Side-chain changes in a minibinder against a Leptospira lipoprotein

A phenylalanine lay exposed on a strand of the target, a lipoprotein from Leptospira, in a site otherwise rich in glutamate and aspartate. An 86-residue minibinder was modelled across this surface. Nothing was tested at the bench, and every structure and effect on binding described here is a computed prediction.

Target sequence: MNIEIGKGLNGIYFGMSIDEVKSKLGEPDEIYDYDYEGTQSTGYEYFSEESEYEFDQEEDNKLYSITTSNPSIQLFGKPIIGESIETIRELLNQNGIDDLEEDDEEEHDQEEDHDHTGVTAFSDKINAVFQFEEDELVFFGFSPLFKDDQIDWPKY

Starting binder: MERTERPVDLTTKEGKTYTVFLIYLEKFDRYIALIFKPGDKFRAKADSYREDGKDHITVYIARRGSDDWIVFDVVLDGDDVTVEEV

Folding the sequences together gives this model.
Amino acid sequence: MNIEIGKGLNGIYFGMSIDEVKSKLGEPDEIYDYDYEGTQSTGYEYFSEESEYEFDQEEDNKLYSITTSNPSIQLFGKPIIGESIETIRELLNQNGIDDLEEDDEEEHDQEEDHDHTGVTAFSDKINAVFQFEEDELVFFGFSPLFKDDQIDWPKY
Amino acid sequence: MERTERPVDLTTKEGKTYTVFLIYLEKFDRYIALIFKPGDKFRAKADSYREDGKDHITVYIARRGSDDWIVFDVVLDGDDVTVEEV
């Protein structure tokens, strides 16, 4: 399964309708409703793919986000799930992406009990999020790129 | 990786709602909290422990670039979910 930055995963492309995704993948195993201060979306989860496809209400229920934990996914031809942040940073650098940044440290992390091992990292150049636990990538999420501050929906 | 997943609606005292995906990672024996919208204005993380058959999860939510964390205490007891803003 190949990640296509700015485009999609495994022939499923950002900007597809719910019906278009279902016609290709079938019925989801779970459906989730999300709310972020009144901004709503719907998630379709497929267990066999270990992936979720999220449709944003404000974008006319078009596919806007894909999240995956599938060990078979490849970014730039390499499997990424289970890899360290250093390995991911090197892979991105080799492909001209030099903006992987870890989330800012917060004062509450300094005041809490000491077993924080999770790291969230972002790359705005590829509009992606990487979640690491104990220095192993466990989830990868990505969305369309932006052009002139507008969503650059892929053509398919 | 074996996991148990549950979306939870976290509502502030002012009535703002955030849906956070709580994922139990069996390999690491803890919950994580995720907001899966790259380019979204929000981020999340969690600390958890298990006691007396219940999962106690502290969930932290902020806008990207902000250190103003909103904090929730979540207790999972089977299908029962208790949420309180801290």
């Amino acid at each position: 399964m190949n990640i296509e930055i700015g485009k999609g995963l495994n022939g499923i492309y950002f900007g597809m309708s719910i019906d278009e995704v279902k016609s290709k993948l079938g019925e989801p195993d779970e459906i989730y409703d999300y709310d972020y201060e009144g901004t709503q979306s719907t998630g379709y989860e497929y267990f066999s793919e270990e992936s979720e496809y999220e449709f944003d209400q404000e974008e006319d229920n078009k596919l806007y986000s894909i999240t995956t934990s599938n060990p078979s996914i490849q970014l730039f031809g390499k499997p990424i799930i289970g890899e360290s942040i250093e390995t991911i940073r090197e892979l991105l650098n080799q492909n001209g992406i030099d903006d992987l940044e870890e989330d800012d440290e917060e004062e509450h992390d300094q005041e809490e009990d000491h077993d924080h091992t999770g790291v969230t990292a972002f790359s705005d150049k590829i509009n992606a999020v990487f979640q690491f636990e104990e220095d192993e990538l466990v989830f990868f999420g990505f969305s369309p790129l932006f052009k002139d501050d507008q969503i650059d929906w892929p053509k398919y | 990786m074996e996991r148990t997943e549950r979306p939870v609606d976290l509502t502030t005292k002012e009535g703002k709602t955030y849906t956070v995906f709580l994922i139990y990672l069996e390999k690491f024996d803890r919950y994580i909290a995720l907001i899966f919208k790259p380019g979204d204005k929000f981020r999340a993380k969690a600390d958890s422990y298990r006691e007396d058959g219940k999962d106690h999860i502290t969930v932290y939510i902020a806008r990207r670039g902000s250190d103003d964390w909103i904090v929730f205490d979540v207790v999972l007891d089977g299908d029962d979910v208790t949420v309180e803003e801290v």

At the start, the binder's Ile23, Ile32 and Leu34 gathered around that phenylalanine, Phe139, while its Thr17 and Thr19 paired backbone to backbone with the target's Glu37 and Asp35. Each round changed the binder and was compared with the baseline, meaning the best design up to that point.

1. I32F ranked lower than the starting design, which remained the baseline. Ile32 had rested against the target's Glu133 and Phe139, and the larger ring also reached Gln131 and Val138. However, the binder's Arg30 lost its salt bridges to target Glu133 and Glu134, as did its Lys37 to Glu54. The extra bulk may have disturbed the surrounding fit.

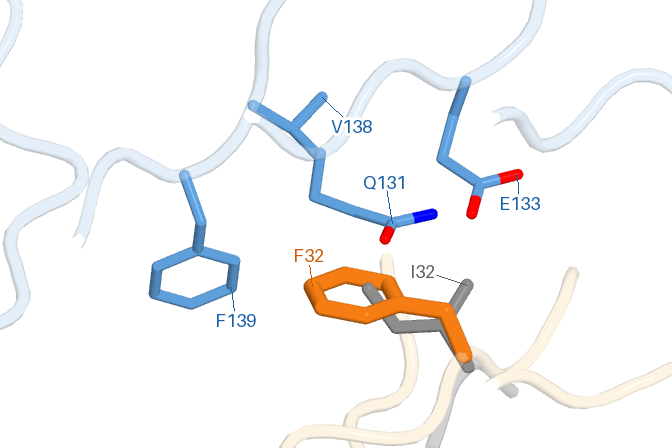
I32F beside target Gln131, Glu133, Val138 and Phe139, with the old side chain gray, the new one orange and target residues blue. Each close-up shows one of several predicted models, with close polar atoms joined by dashes; the description keeps to bonds found in a majority of the models.

2. R30Y was predicted to stabilize the complex and was carried forward. On the binder's third strand, arginine's salt bridges to target Glu133 and Glu134 gave way to a tyrosine that both hydrogen-bonded to Glu133 and lay against it. Exposed salt bridges compete with water, so a ring combining packing with a polar tip may have been worth more.

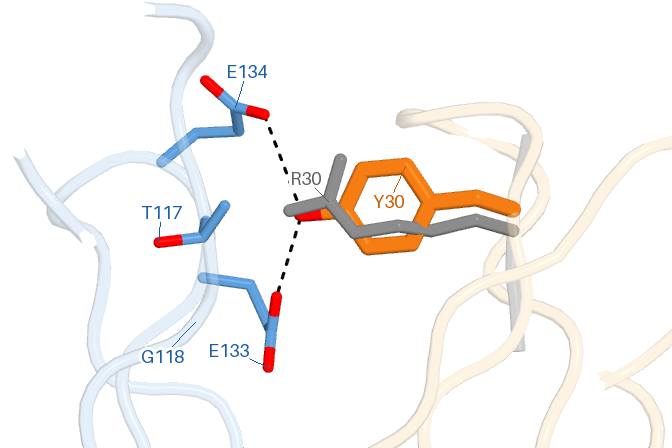
R30Y with target Thr117, Glu133 and Glu134.

3. K37G ranked higher and joined the baseline. This loop lysine had been leaning on the target's Tyr36, whereas glycine hydrogen-bonded through its backbone to target Glu54 and Ser65. Glycine allows backbone angles that other residues resist, which plausibly let the loop settle against the surface.

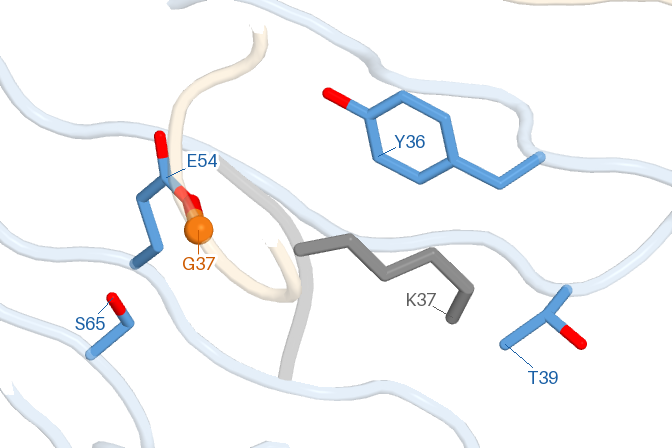
K37G near target Tyr36, Thr39, Glu54 and Ser65.

4. R3Y and D40F together were predicted to be beneficial, and both were kept. On the first strand, Tyr3 gave up arginine's salt bridge, by then with target Glu50, but preserved the hydrogen bond to Ser69 and the contact with Phe139. In the binder's loop, Asp40 had hydrogen-bonded to target Tyr64; Phe40 instead nestled among the target's Phe122, Asn127, Ala128, Val129, Gly141, Phe142 and Ser143. Covering this largely nonpolar patch is an attractive explanation, although neither change was tried alone.

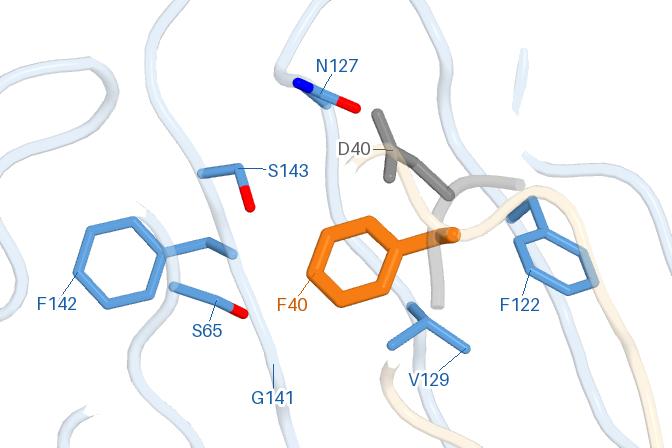
D40F among target Phe122, Asn127, Val129, Gly141, Phe142 and Ser143.

5. The pair F36H and R43K was predicted to be neutral, leaving the baseline unchanged. In the loop, His36 kept phenylalanine's contact with target Thr67 and exchanged the one with Val129 for a hydrogen bond to Glu52. On the fourth strand, Lys43 retained the salt bridge to target Asp103 but not the hydrogen bond to its backbone. The changes may each have been mild, or may have offset one another.

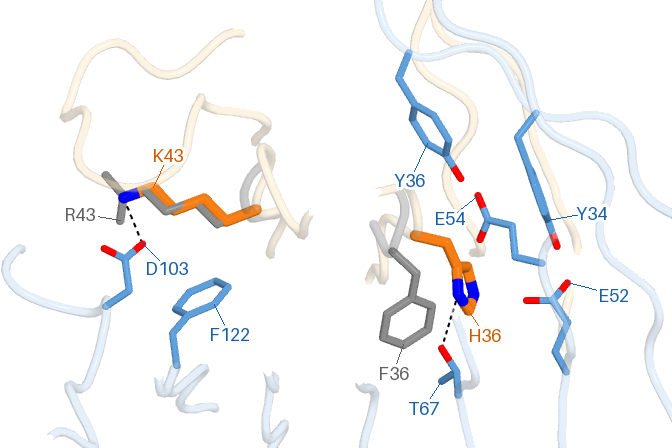
F36H and R43K with target Glu52, Thr67 and Asp103.

6. L25N was predicted to destabilize the complex greatly and was dropped. Leu25, on the second strand, had sat against the target's Glu133, which asparagine only grazed. The binder's Tyr3 also came away from target Ser69 and Phe139. Glutamate has a nonpolar stem, and covering it with leucine may have helped seat this whole side of the binder.

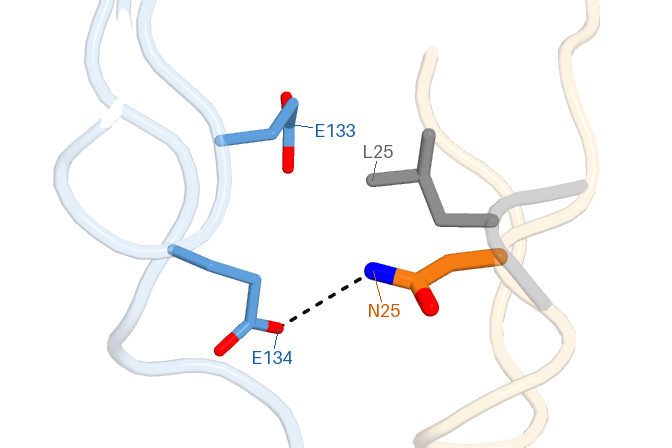
L25N near target Glu133 and Glu134, with the old binder superimposed on the new pose.

7. With Y18A and D67A, the design ranked far lower, so the baseline stood. Tyr18 on the second strand had lain along the target's Glu37 and hydrogen-bonded to it, while alanine merely brushed Asp35. The binder's loop residue Asp67 had only a faint contact with target Glu106 to lose. That makes the tyrosine the likelier cause, though this round did not separate them.

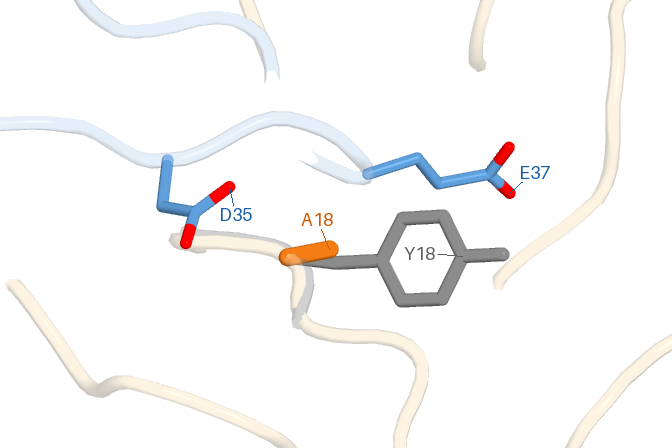
Y18A beside target Asp35 and Glu37.

8. D47A ranked about level with the baseline and was not adopted. Asp47, on the fourth strand, had touched the target's His116 and sat near the similarly charged Glu111. Alanine removed that repulsion along with most of the histidine contact, so any small gain and loss may have cancelled.

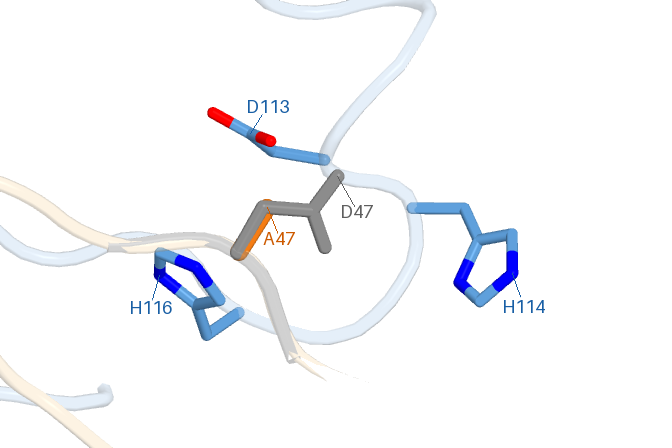
D47A near target Asp113, His114 and His116.

9. E5I was predicted to be deleterious and was set aside. Glu5, on the first strand, lay close to the target's Glu45, a seemingly unfavorable pairing of charges, and isoleucine hardly reached that residue. Farther off, the binder's Phe36 left target Val129, and its Arg64 switched from Asp124 to Asp103. The local contacts did not explain the outcome.

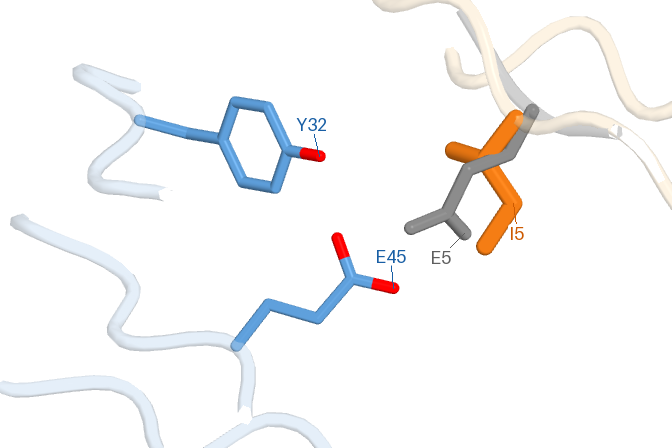
E5I with target Tyr32 and Glu45.

10. D47S left the ranking essentially unchanged, and the baseline kept its aspartate. Serine shed both the charge near target Glu111 and the contact with His116, finding no lasting partner of its own. As with alanine, little seemed to depend on these contacts.

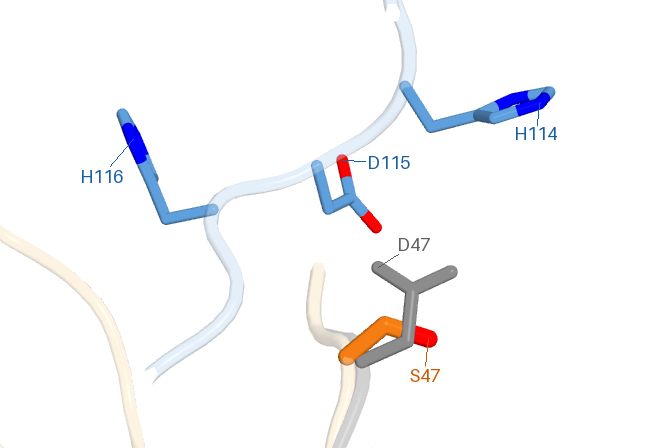
D47S beside target His114, Asp115 and His116.

11. Combining L25K with D47Y was predicted to be strongly deleterious, and neither was retained. Lys25 lost leucine's contact with target Glu133 and only skimmed Val138, while Tyr47 lay against target Thr117 in place of His116. The binder's Tyr3 again parted from Ser69 and Phe139. The resemblance to L25N pointed toward position 25, despite lysine's complementary charge, but a cost from Tyr47 could not be excluded.

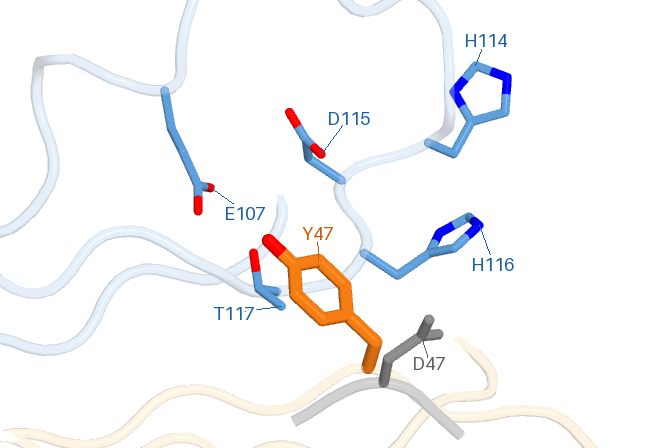
D47Y with target Glu107, His116 and Thr117.

12. I23V was predicted to be neutral, so isoleucine stayed. Both side chains reached from the second strand to the target's Phe139. Valine is a carbon shorter but similarly branched and nonpolar, which apparently sufficed.

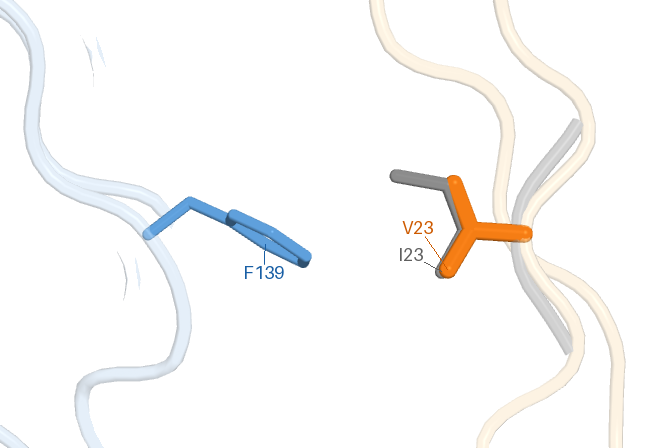
I23V beside target Phe139.

13. D47K ranked about the same as the baseline and was not carried forward. Lysine gave up the contact with target His116 and made only glancing contact with His108. Since even reversing the charge brought no clear benefit, the original repulsion from target Glu111 was probably unimportant.

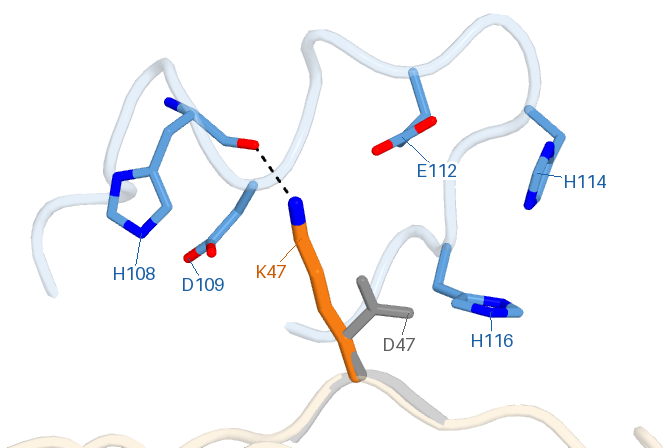
D47K near target His108, Asp109, Glu112, His114 and His116.

14. For K16H the prediction was also neutral, and the baseline held. On the second strand, histidine settled against the target's Glu37, which lysine had scarcely met. The binder's Tyr18 already engaged that glutamate, so further contact may have added little.

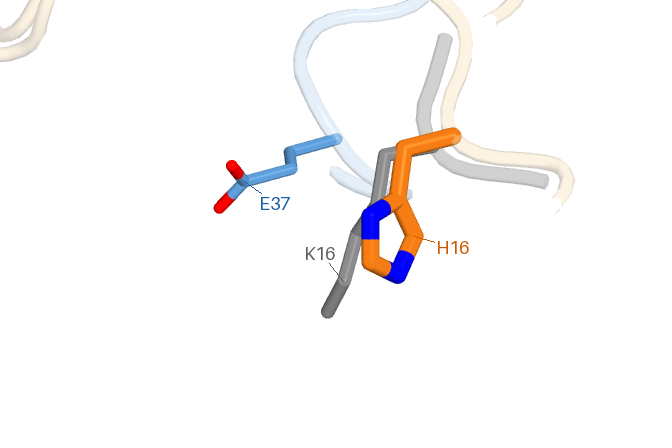
K16H beside target Glu37.

15. Y3V with Y18E ranked far lower, and both were discarded. Val3 no longer reached the target's Ser69 or Phe139, and the binder's Ile32 also lost Phe139. Glu18 touched target Tyr36 but placed a negative charge beside Glu37, where tyrosine had made a hydrogen bond. Either change could have been costly, and their shares remained unresolved.

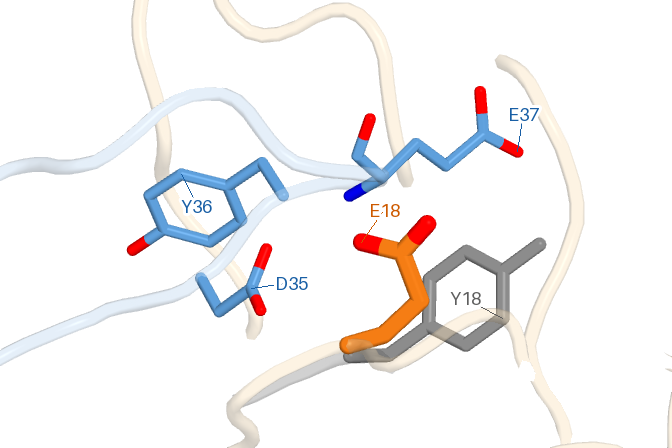
Y18E with target Asp35, Tyr36 and Glu37.

The best design overall was the baseline set in round 4, carrying R3Y, R30Y, K37G and D40F. It ranked far higher than the start, and its interface was predicted with confidence.

Final binder: MEYTERPVDLTTKEGKTYTVFLIYLEKFDYYIALIFGPGFKFRAKADSYREDGKDHITVYIARRGSDDWIVFDVVLDGDDVTVEEV

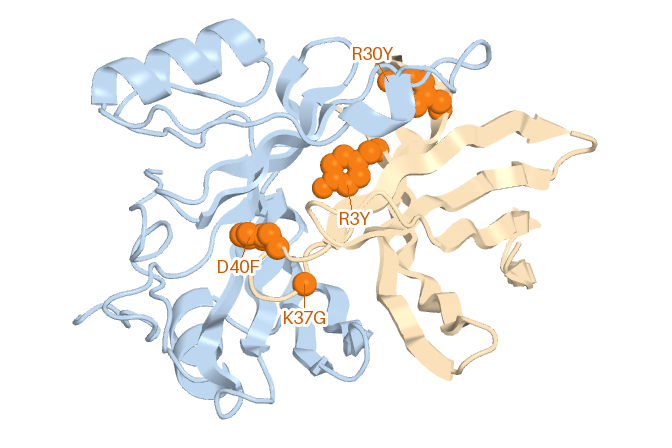
The whole final complex, with the target pale blue, the binder pale orange and side chains that differ from the start as orange spheres.

Against this acidic target, the predictions favored close packing and hydrogen bonds over simply adding positive charge. Leucine at binder position 25 and tyrosine at 30 suited the target's Glu133, while aliphatic residues at 23, 32 and 34 covered Phe139, with valine tolerated at 23. In the binder's loop, glycine was preferred at 37. Phenylalanine at 40, on the patch around target Val129 and Phe142, was favored jointly with tyrosine at 3, beside target Ser69. The best design also retained the backbone pairing of its Thr17 and Thr19, with Tyr18 against target Glu37.

The predictions argued against a polar or charged residue at binder position 25, a bulky ring at 32 and isoleucine at 5. They also cautioned against replacing Tyr3 or Tyr18, although that evidence came from paired changes. There was more freedom at position 16, which accepted histidine, and at 47, where alanine, serine and lysine all ranked about level with aspartate.